Researcher: What is the target, and where does the binder sit?

Modeller: It is the response regulator NasT from an unclassified Sarcina, possibly just one domain. The site combines a long helix, rich in methionine, leucine and charged residues, with neighbouring strands and loops. The minibinder, 75 residues long, lays two helices against it.

Researcher: Here is the target sequence: MKQTVPPCSILAAAGTQEMMKAILTVLRDLQTSLAHTGLQLRVTQAGTITEIKQQMAPPGARACPELLLFSMSARDTACIDDLLLLAGKNPQLQTVLLVRREVQAQLAYRCRKYQIYVLSLPLRTQILTEMLRMCLTMRSRLMEKEEELQRMRKKTNEMSIVTKAKCLLIQMRQMTEEEAHYYLEKRAMDEGLSKREVAMGIINMYS

And the starting binder: MSFEDELDELMQDAFDRVNELLAKAADSAESDDDDDDDEDLKKDLAAFHEIRADNAERVNELLAKVVAELDDEFS

Folding the sequences together gives this model.
């Protein structure tokens, strides 16, 4: 692969073979329409909420589904609290529910404050397809922004700690800034530690 | 305005809010060393996830409207 986008792990869940077939057909057609982007959809299946829970590894585990497409039976809608608990443990998870018309408004209200989209039956494949396209676009662009936030904050924290350690070396060992800088780099290299780890040791020594 | 167009508008609004969040985070990171940086990250991530959840709520409102329009066609 010359240029790859990470595959999107999708969990498709339905209690009947007919609904599962319809869902998988939409996902297959969506995958075909995405051929020019290089994005691969990796689809796994579940029949029950118990099977959904089994496939949701501990938060942050590799191969954890990023998108749940769940056609909920009447029995499944009675267990909406289990789904909400799962969504809360997995804030990166986007969820699309297909539900009976009679409960759509109630479930949408129960699902407020979560990244959960609620679509009523009968299945309208064009609407579902556009919902899934939105989910994929949101995943890729928002994941990039979340990673940028994390890098920004991590870089600032590391610089602050290293700066404190340098100031202590200057004050306590009468080093120049250049000498303190070199000392941190050499010690990190010699001990196989990050600069942050060495700096924390220095802070603890003189604090 | 079509369903796709309205989804695109909601998506663009969410992206705009995220870019504002990033601008605030960049300003905070540049201006002050004394704050608790781990707590700032936690607040920023919570705000990010709230933008995503609010977007989903607005999309659900749009879906309810579209379903109501389709029901009129069945009448």
């Amino acid at each position: 692969m010359k240029q790859t986008v990470p595959p999107c792990s999708i969990l498709a869940a339905a209690g009947t073979q007919e609904m599962m077939k319809a869902i998988l057909t939409v996902l297959r057609d969506l995958q075909t329409s995405l051929a020019h982007t290089g994005l691969q959809l990796r689809v796994t299946q579940a029949g029950t909420i118990t099977e959904i829970k089994q496939q949701m590894a501990p938060p942050g585990a590799r191969a954890c589904p990023e998108l749940l497409l769940f056609s909920m039976s009447a029995r499944d809608t009675a267990c909406i609290d289990d789904l909400l608990l799962l969504a809360g443990k997995n804030p990166q998870l986007q969820t699309v529910l297909l539900v009976r018309r009679e409960v759509q408004a109630q479930l949408a209200y129960r699902c407020r404050k979560y990244q959960i989209y609620v679509l009523s039956l009968p299945l309208r494949t064009q609407i579902l397809t556009e919902m899934l396209r939105m989910c994929l676009t949101m995943r890729s662009r928002l994941m990039e922004k979340e990673e940028e936030l994390q890098r920004m904050r991590k870089k600032t924290n590391e610089m602050s700690i290293v700066t404190k350690a340098k100031c202590l070396l200057i004050q306590m060992r009468q080093m120049t800034e250049e000498e303190a800088h070199y000392y941190l780099e050499k010690r990190a290299m010699d001990e196989g530690l990050s600069k942050r780890e060495v700096a924390m040791g220095i802070i603890n020594m003189y604090s | 305005m079509s369903f796709e167009d309205e989804l695109d508008e909601l998506m663009q609004d969410a992206f705009d809010r995220v870019n504002e969040l990033l601008a605030k985070a960049a300003d905070s990171a540049e201006s002050d060393d004394d704050d608790d940086d781990d707590e700032d990250l936690k607040k920023d991530l919570a705000a990010f996830h709230e933008i995503r959840a609010d977007n989903a709520e607005r999309v659900n409102e749009l879906l309810a409207k579209v379903v109501a329009e389709l029901d009129d066609e069945f009448s």

Each round mutates the template, meaning the best design so far. What are your answers based on?

Modeller: Every structure, and every gain, loss or lack of change, is a computed estimate rather than a measurement.

Researcher: What do Glu4→Leu and Asn60→Gly do in round one?

Modeller: The binder's Glu4, on its first helix, lies against the target's like-charged Glu130. Asn60, on the second, hydrogen-bonds to the backbone of target Ile116 and Val118 and rests on Tyr117. The pair is predicted to be harmful, and no reliable pose emerges. Glycine cannot make those side-chain bonds, which may outweigh any relief of repulsion.

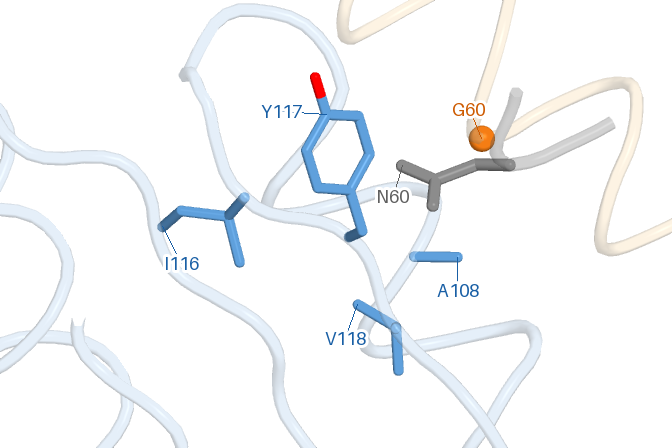
Asn60→Gly near target Ile116, Tyr117 and Val118, with the old side chain gray, the new one orange and target residues blue. Here and below, any dashes link polar atoms that lie close in one sampled model; the description keeps to bonds found in a majority of the models.

Researcher: And Leu41→Lys with Asn60→Ser?

Modeller: Leu41, on the second helix, touches target Gln150 and Arg153, while Asn60 holds the strand. Predicted affinity decreases, and the binder's placement is uncertain. Lysine might repel Arg153, and serine may be too short to reach the strand's backbone.

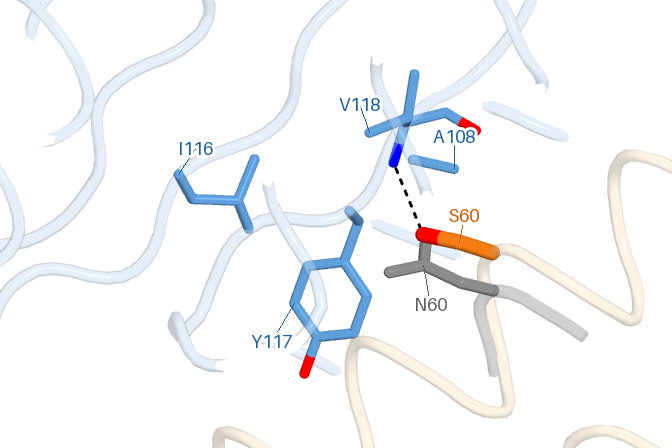
Asn60→Ser beside target Ile116, Tyr117 and Val118.

Researcher: What about Ala26→Asp with Asn60→Asp?

Modeller: Ala26, on the first helix, only grazes target Met152; Asn60 has the same backbone bonds. This is expected to hurt, again without a dependable pose. Aspartate matches asparagine's size but cannot donate a hydrogen bond from its side chain. All three replacements suggest the amide matters, though each comes with another mutation.

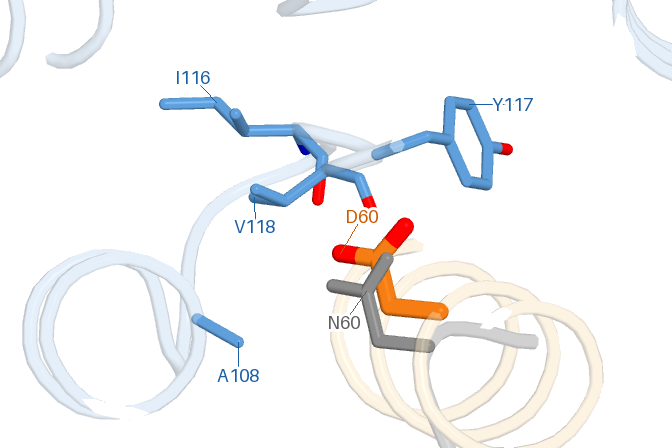
Asn60→Asp, overlaid on the template's pose, near target Ile116, Tyr117 and Val118.

Researcher: Round four pairs Leu70→Ile with Asp71→Met. What happens?

Modeller: Near the second helix's end, Leu70 brushes target Arg124 and Ile127, and Asp71 forms a salt bridge with Arg101. The combination is predicted to be harmful. The pose is unresolved, but losing the negative charge beside arginine is a plausible cause.

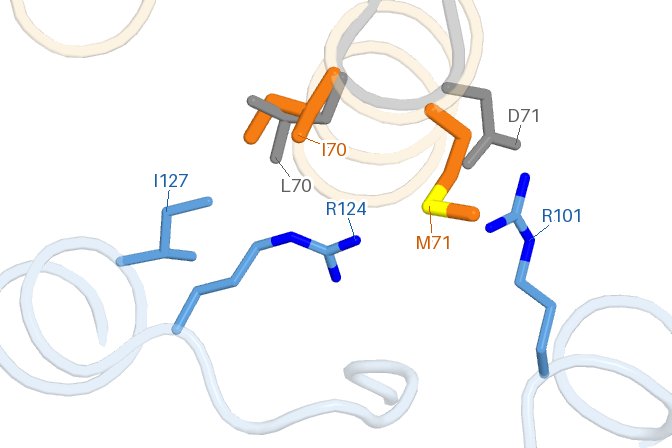
Leu70→Ile and Asp71→Met, overlaid on the template's pose, with target Arg101, Arg124 and Ile127.

Researcher: How do Leu45→Ile and Leu70→Met fare?

Modeller: Leu45, on the second helix, leans on target Glu146, and Leu70 has only its light contacts. Predicted affinity decreases. There is no trustworthy pose to explain why, although isoleucine's branch near the backbone suits helices less well than leucine.

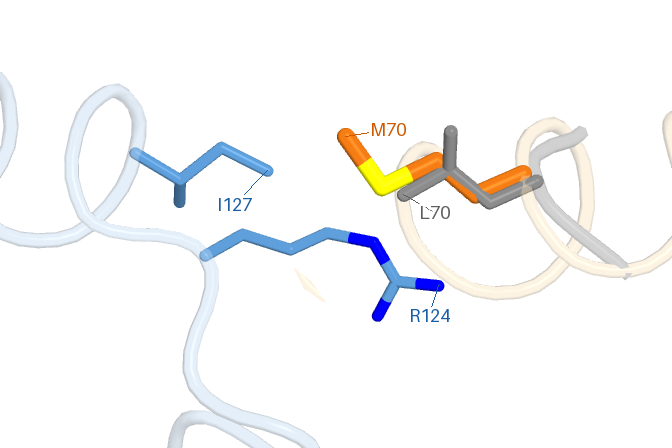
Leu70→Met near target Arg124 and Ile127.

Researcher: And Asn55→Asp with Ala56→Thr?

Modeller: Midway along the second helix, Asn55 skims target Tyr117 and Met138, while Ala56 nestles against Gln115 and Tyr117. These mutations are expected to hurt, and the arrangement is uncertain. Threonine may crowd the strand, or aspartate may put a charge too near hydrophobic groups.

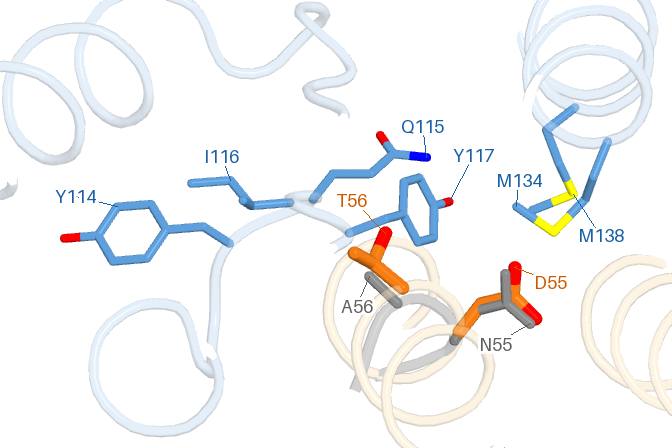
Asn55→Asp and Ala56→Thr, overlaid on the template's pose, by target Gln115, Tyr117 and Met138.

Researcher: What follows from Arg52→Leu with Leu70→Val?

Modeller: Arg52, on the second helix, hydrogen-bonds to target Gln92 and Gln115 and touches Leu142; Leu70 is peripheral. The pair is predicted to be harmless, with no real gain, so the starting design remains the template. The pose is unreliable, but the result hints that arginine is dispensable here.

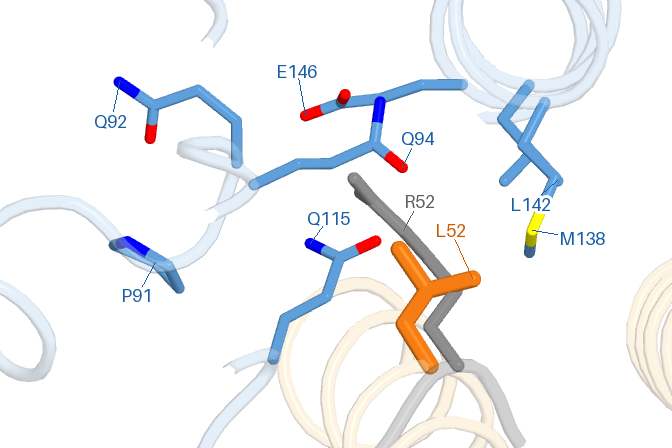
Arg52→Leu among target Gln92, Gln115 and Leu142.

Researcher: Round eight has Leu41→Tyr and Phe48→Tyr. What do they do?

Modeller: Leu41 meets target Gln150 and Arg153, and Phe48, on the same helix, lies on Leu142 and Glu146. Predicted affinity increases, and both mutations enter the template. Tyr41 keeps those neighbours and adds Leu149, whereas Tyr48 makes only glancing contact. Elsewhere, binder Asp34 gains a hydrogen bond to target Thr163, and Arg52 lets go of Gln92. The broader cover from Tyr41 may explain the gain, but neither mutation is isolated.

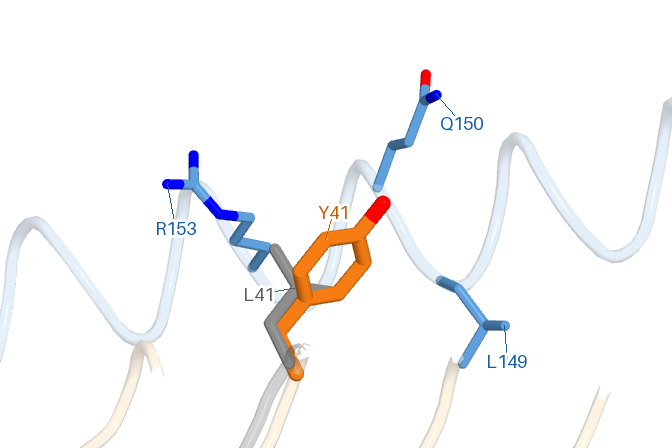
Leu41→Tyr against target Leu149, Gln150 and Arg153.

Researcher: What about Tyr41→Glu with Asp71→Trp?

Modeller: Tyr41 covers target Leu149, Gln150 and Arg153, and in this template Asp71 pairs with both Arg101 and Arg124. Predicted affinity decreases sharply, leaving no credible pose. Glutamate could attract Arg153 but lacks the ring's packing surface, and tryptophan cannot form salt bridges. Both ends of the helix may lose their grip.

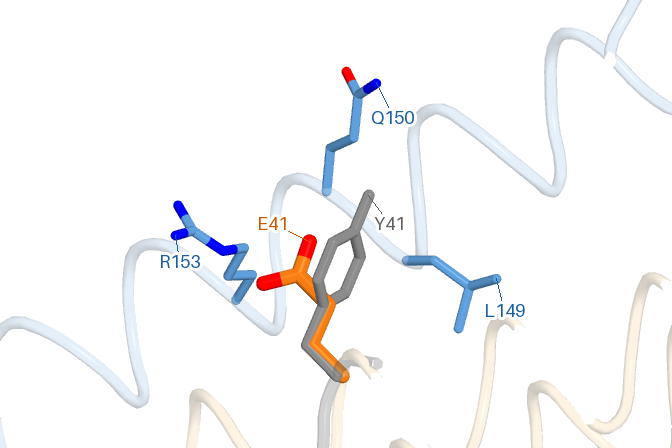
Tyr41→Glu, overlaid on the template's pose, beside target Leu149, Gln150 and Arg153.

Researcher: And Val18→Met with Asp34→Ser?

Modeller: Val18, on the first helix, sits against target Leu142 and Lys145. Asp34, in the connecting loop, hydrogen-bonds to Thr163 and, through its backbone, to Ser160. The pair is expected to hurt. Met18 merely brushes Met138, Ser34 finds no lasting partner, and binder Phe3 and Phe15 lose some packing. Compact valine probably fits better, though the lost loop bonds could matter as much.

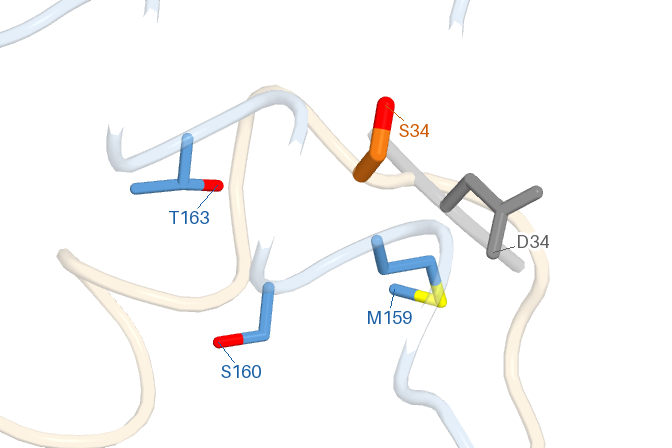
Asp34→Ser near target Met159, Ser160 and Thr163.

Researcher: How about Ala53→Gly with Asp71→Tyr?

Modeller: Ala53, on the second helix, touches Lys113 in a target loop, and Asp71 bridges the arginines. This is predicted to be very harmful, with no clear pose. Glycine removes packing surface and tends to loosen helices. Tyrosine, like methionine and tryptophan before it, gives up the charge that probably anchors position 71.

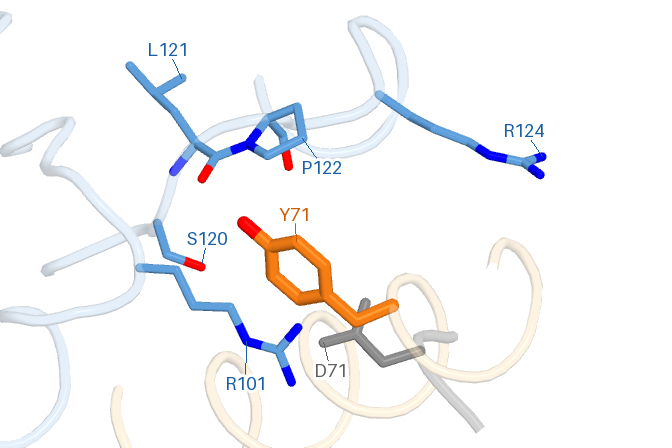
Asp71→Tyr near target Arg101 and Arg124.

Researcher: What does Tyr48→Met do on its own?

Modeller: Tyr48 only skims target Leu142, Glu146 and Leu149. The mutation is predicted to be helpful and joins the template. Met48 settles against Lys145 and Glu146, probably because a flexible chain follows their hydrocarbon stems better than a rigid ring. Binder Ser28 also gains a hydrogen bond to target Arg153, and Arg52 bonds to the backbone of Pro91 and Gln92.

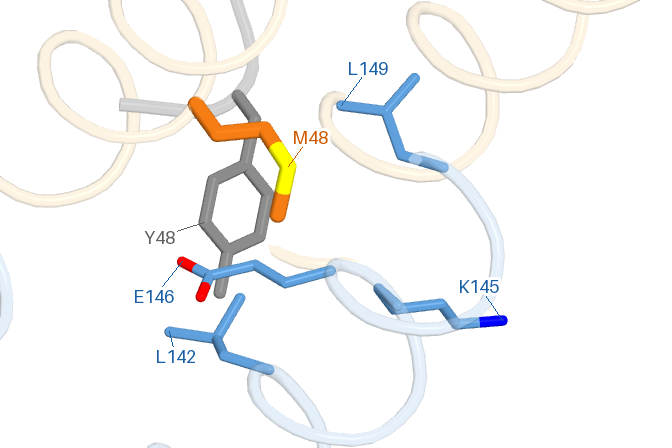
Tyr48→Met among target Leu142, Lys145, Glu146 and Leu149.

Researcher: And Met11→His with Glu30→Val?

Modeller: Both are on the first helix, where Met11 rests on target Thr137 and Met138, and Glu30 has no stable target contact. Predicted affinity decreases. His11 keeps those neighbours and adds Met134, Val30 stays unengaged, and binder Phe15 slips off Met138 and Leu142 toward Lys145. A polar ring may suit this methionine-rich patch poorly, though an effect of Val30 cannot be excluded.

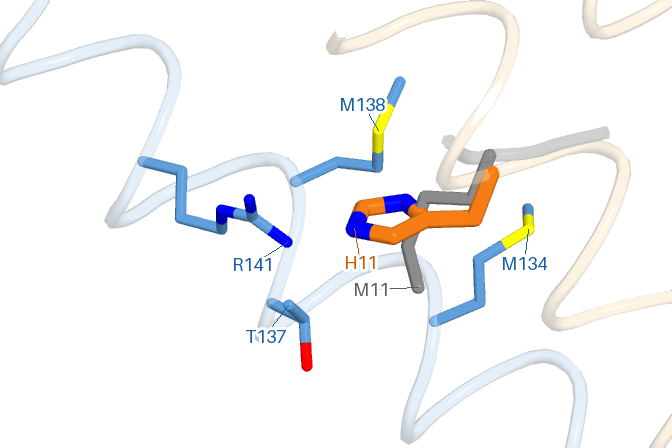
Met11→His beside target Met134, Thr137 and Met138.

Researcher: What comes of Phe15→Leu with Arg52→Gln?

Modeller: Phe15, on the first helix, contacts target Met138, Arg141 and Leu142. Arg52 now hydrogen-bonds to Pro91, Gln92 and Gln115, touches Leu142 and forms a salt bridge with Glu146. The pair is expected to help, and both are carried forward. Leu15 retains Met138 and Arg141, Gln52 retains Leu142 and the Gln115 bond, and binder Val18 regains contact with Leu142. Smaller side chains may let the helices seat more comfortably, but the contacts alone do not explain the gain.

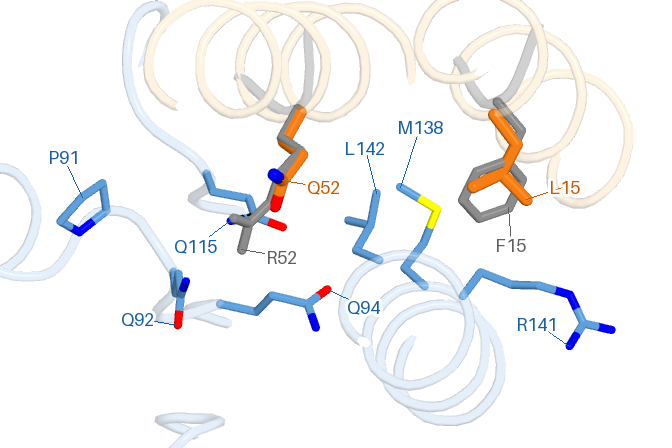
Phe15→Leu and Arg52→Gln with target Gln115, Met138, Arg141 and Leu142.

Researcher: And Asp44→Asn with Ala53→Val?

Modeller: Asp44, on the second helix, touches target Leu149 and forms a salt bridge with Arg153. Ala53 lies against Lys113 and Tyr114. Predicted affinity increases, so the template takes both. Asn44 keeps Leu149 without the salt bridge, and Val53 keeps the same partners as alanine. Valine may fill that space more fully, or a neutral amide may sit better beside leucine; the credit cannot be divided.

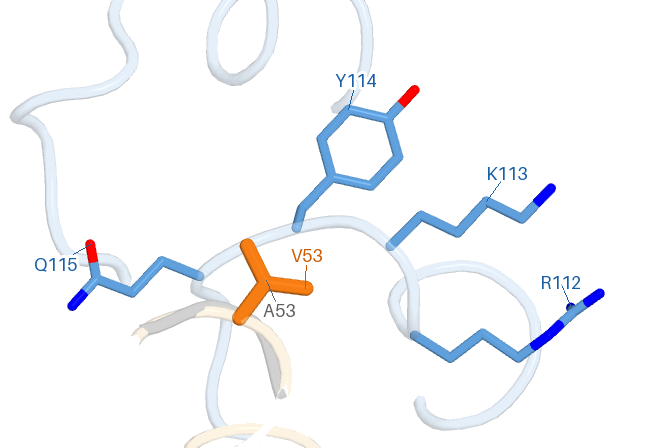
Ala53→Val beside target Lys113 and Tyr114.

Researcher: What does Leu15→Ala do alone?

Modeller: Leu15 lies against target Met138 and Arg141. The mutation is expected to hurt badly. Ala15 scarcely reaches Arg141 and loses Met138, while binder Leu7 and Val18 come away from Met131 and Leu142. Position 15 apparently needs hydrophobic bulk, which leucine or phenylalanine supplies, to keep the first helix seated.

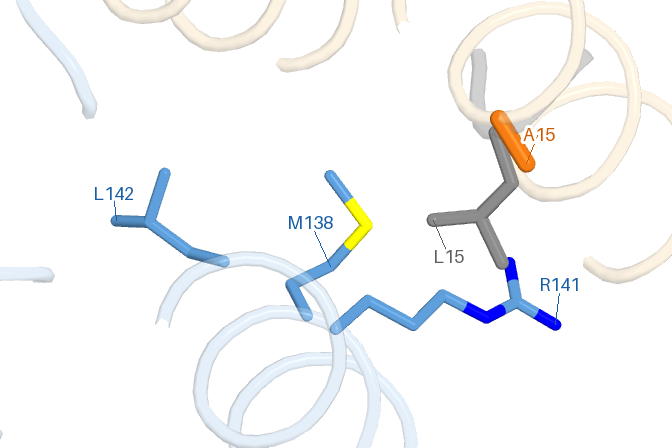
Leu15→Ala near target Met138, Arg141 and Leu142.

Researcher: Which design is best overall?

Modeller: The template from round fifteen, with a confidently modelled interface and much higher predicted affinity than the start. It carries Phe15→Leu, Leu41→Tyr, Asp44→Asn, Phe48→Met, Arg52→Gln and Ala53→Val.

Its sequence is: MSFEDELDELMQDALDRVNELLAKAADSAESDDDDDDDEDYKKNLAAMHEIQVDNAERVNELLAKVVAELDDEFS

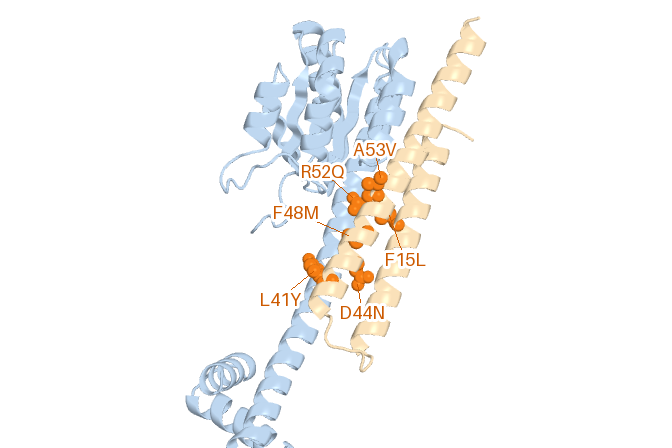
The whole final complex, with the target pale blue, the binder pale orange and side chains that differ from the start as orange spheres.

Researcher: So what does this target want from a binder?

Modeller: The predictions favor a hydrophobic stripe of binder Phe3, Leu7, Met11, Leu15, Val18 and Leu22 along the target's helical surface from Ile127 to Leu149. On the second helix they favor flexible methionine at 48, tyrosine at 41 over target Leu149 and Arg153, neutral amides at 44 and 52, valine at 53 and small alanine at 56. Binder Asn60 supplies an amide for the exposed strand backbone, and Asp71 an acid for target Arg101.

They disfavor a tiny side chain at 15, tyrosine at 48, a charge at 41, histidine at 11, glycine at 53, and replacing Asn60 or Asp71. The evidence is clearest at 15 and 48, where single mutations isolate the effect; the rest is inferred from pairs and modelled contacts.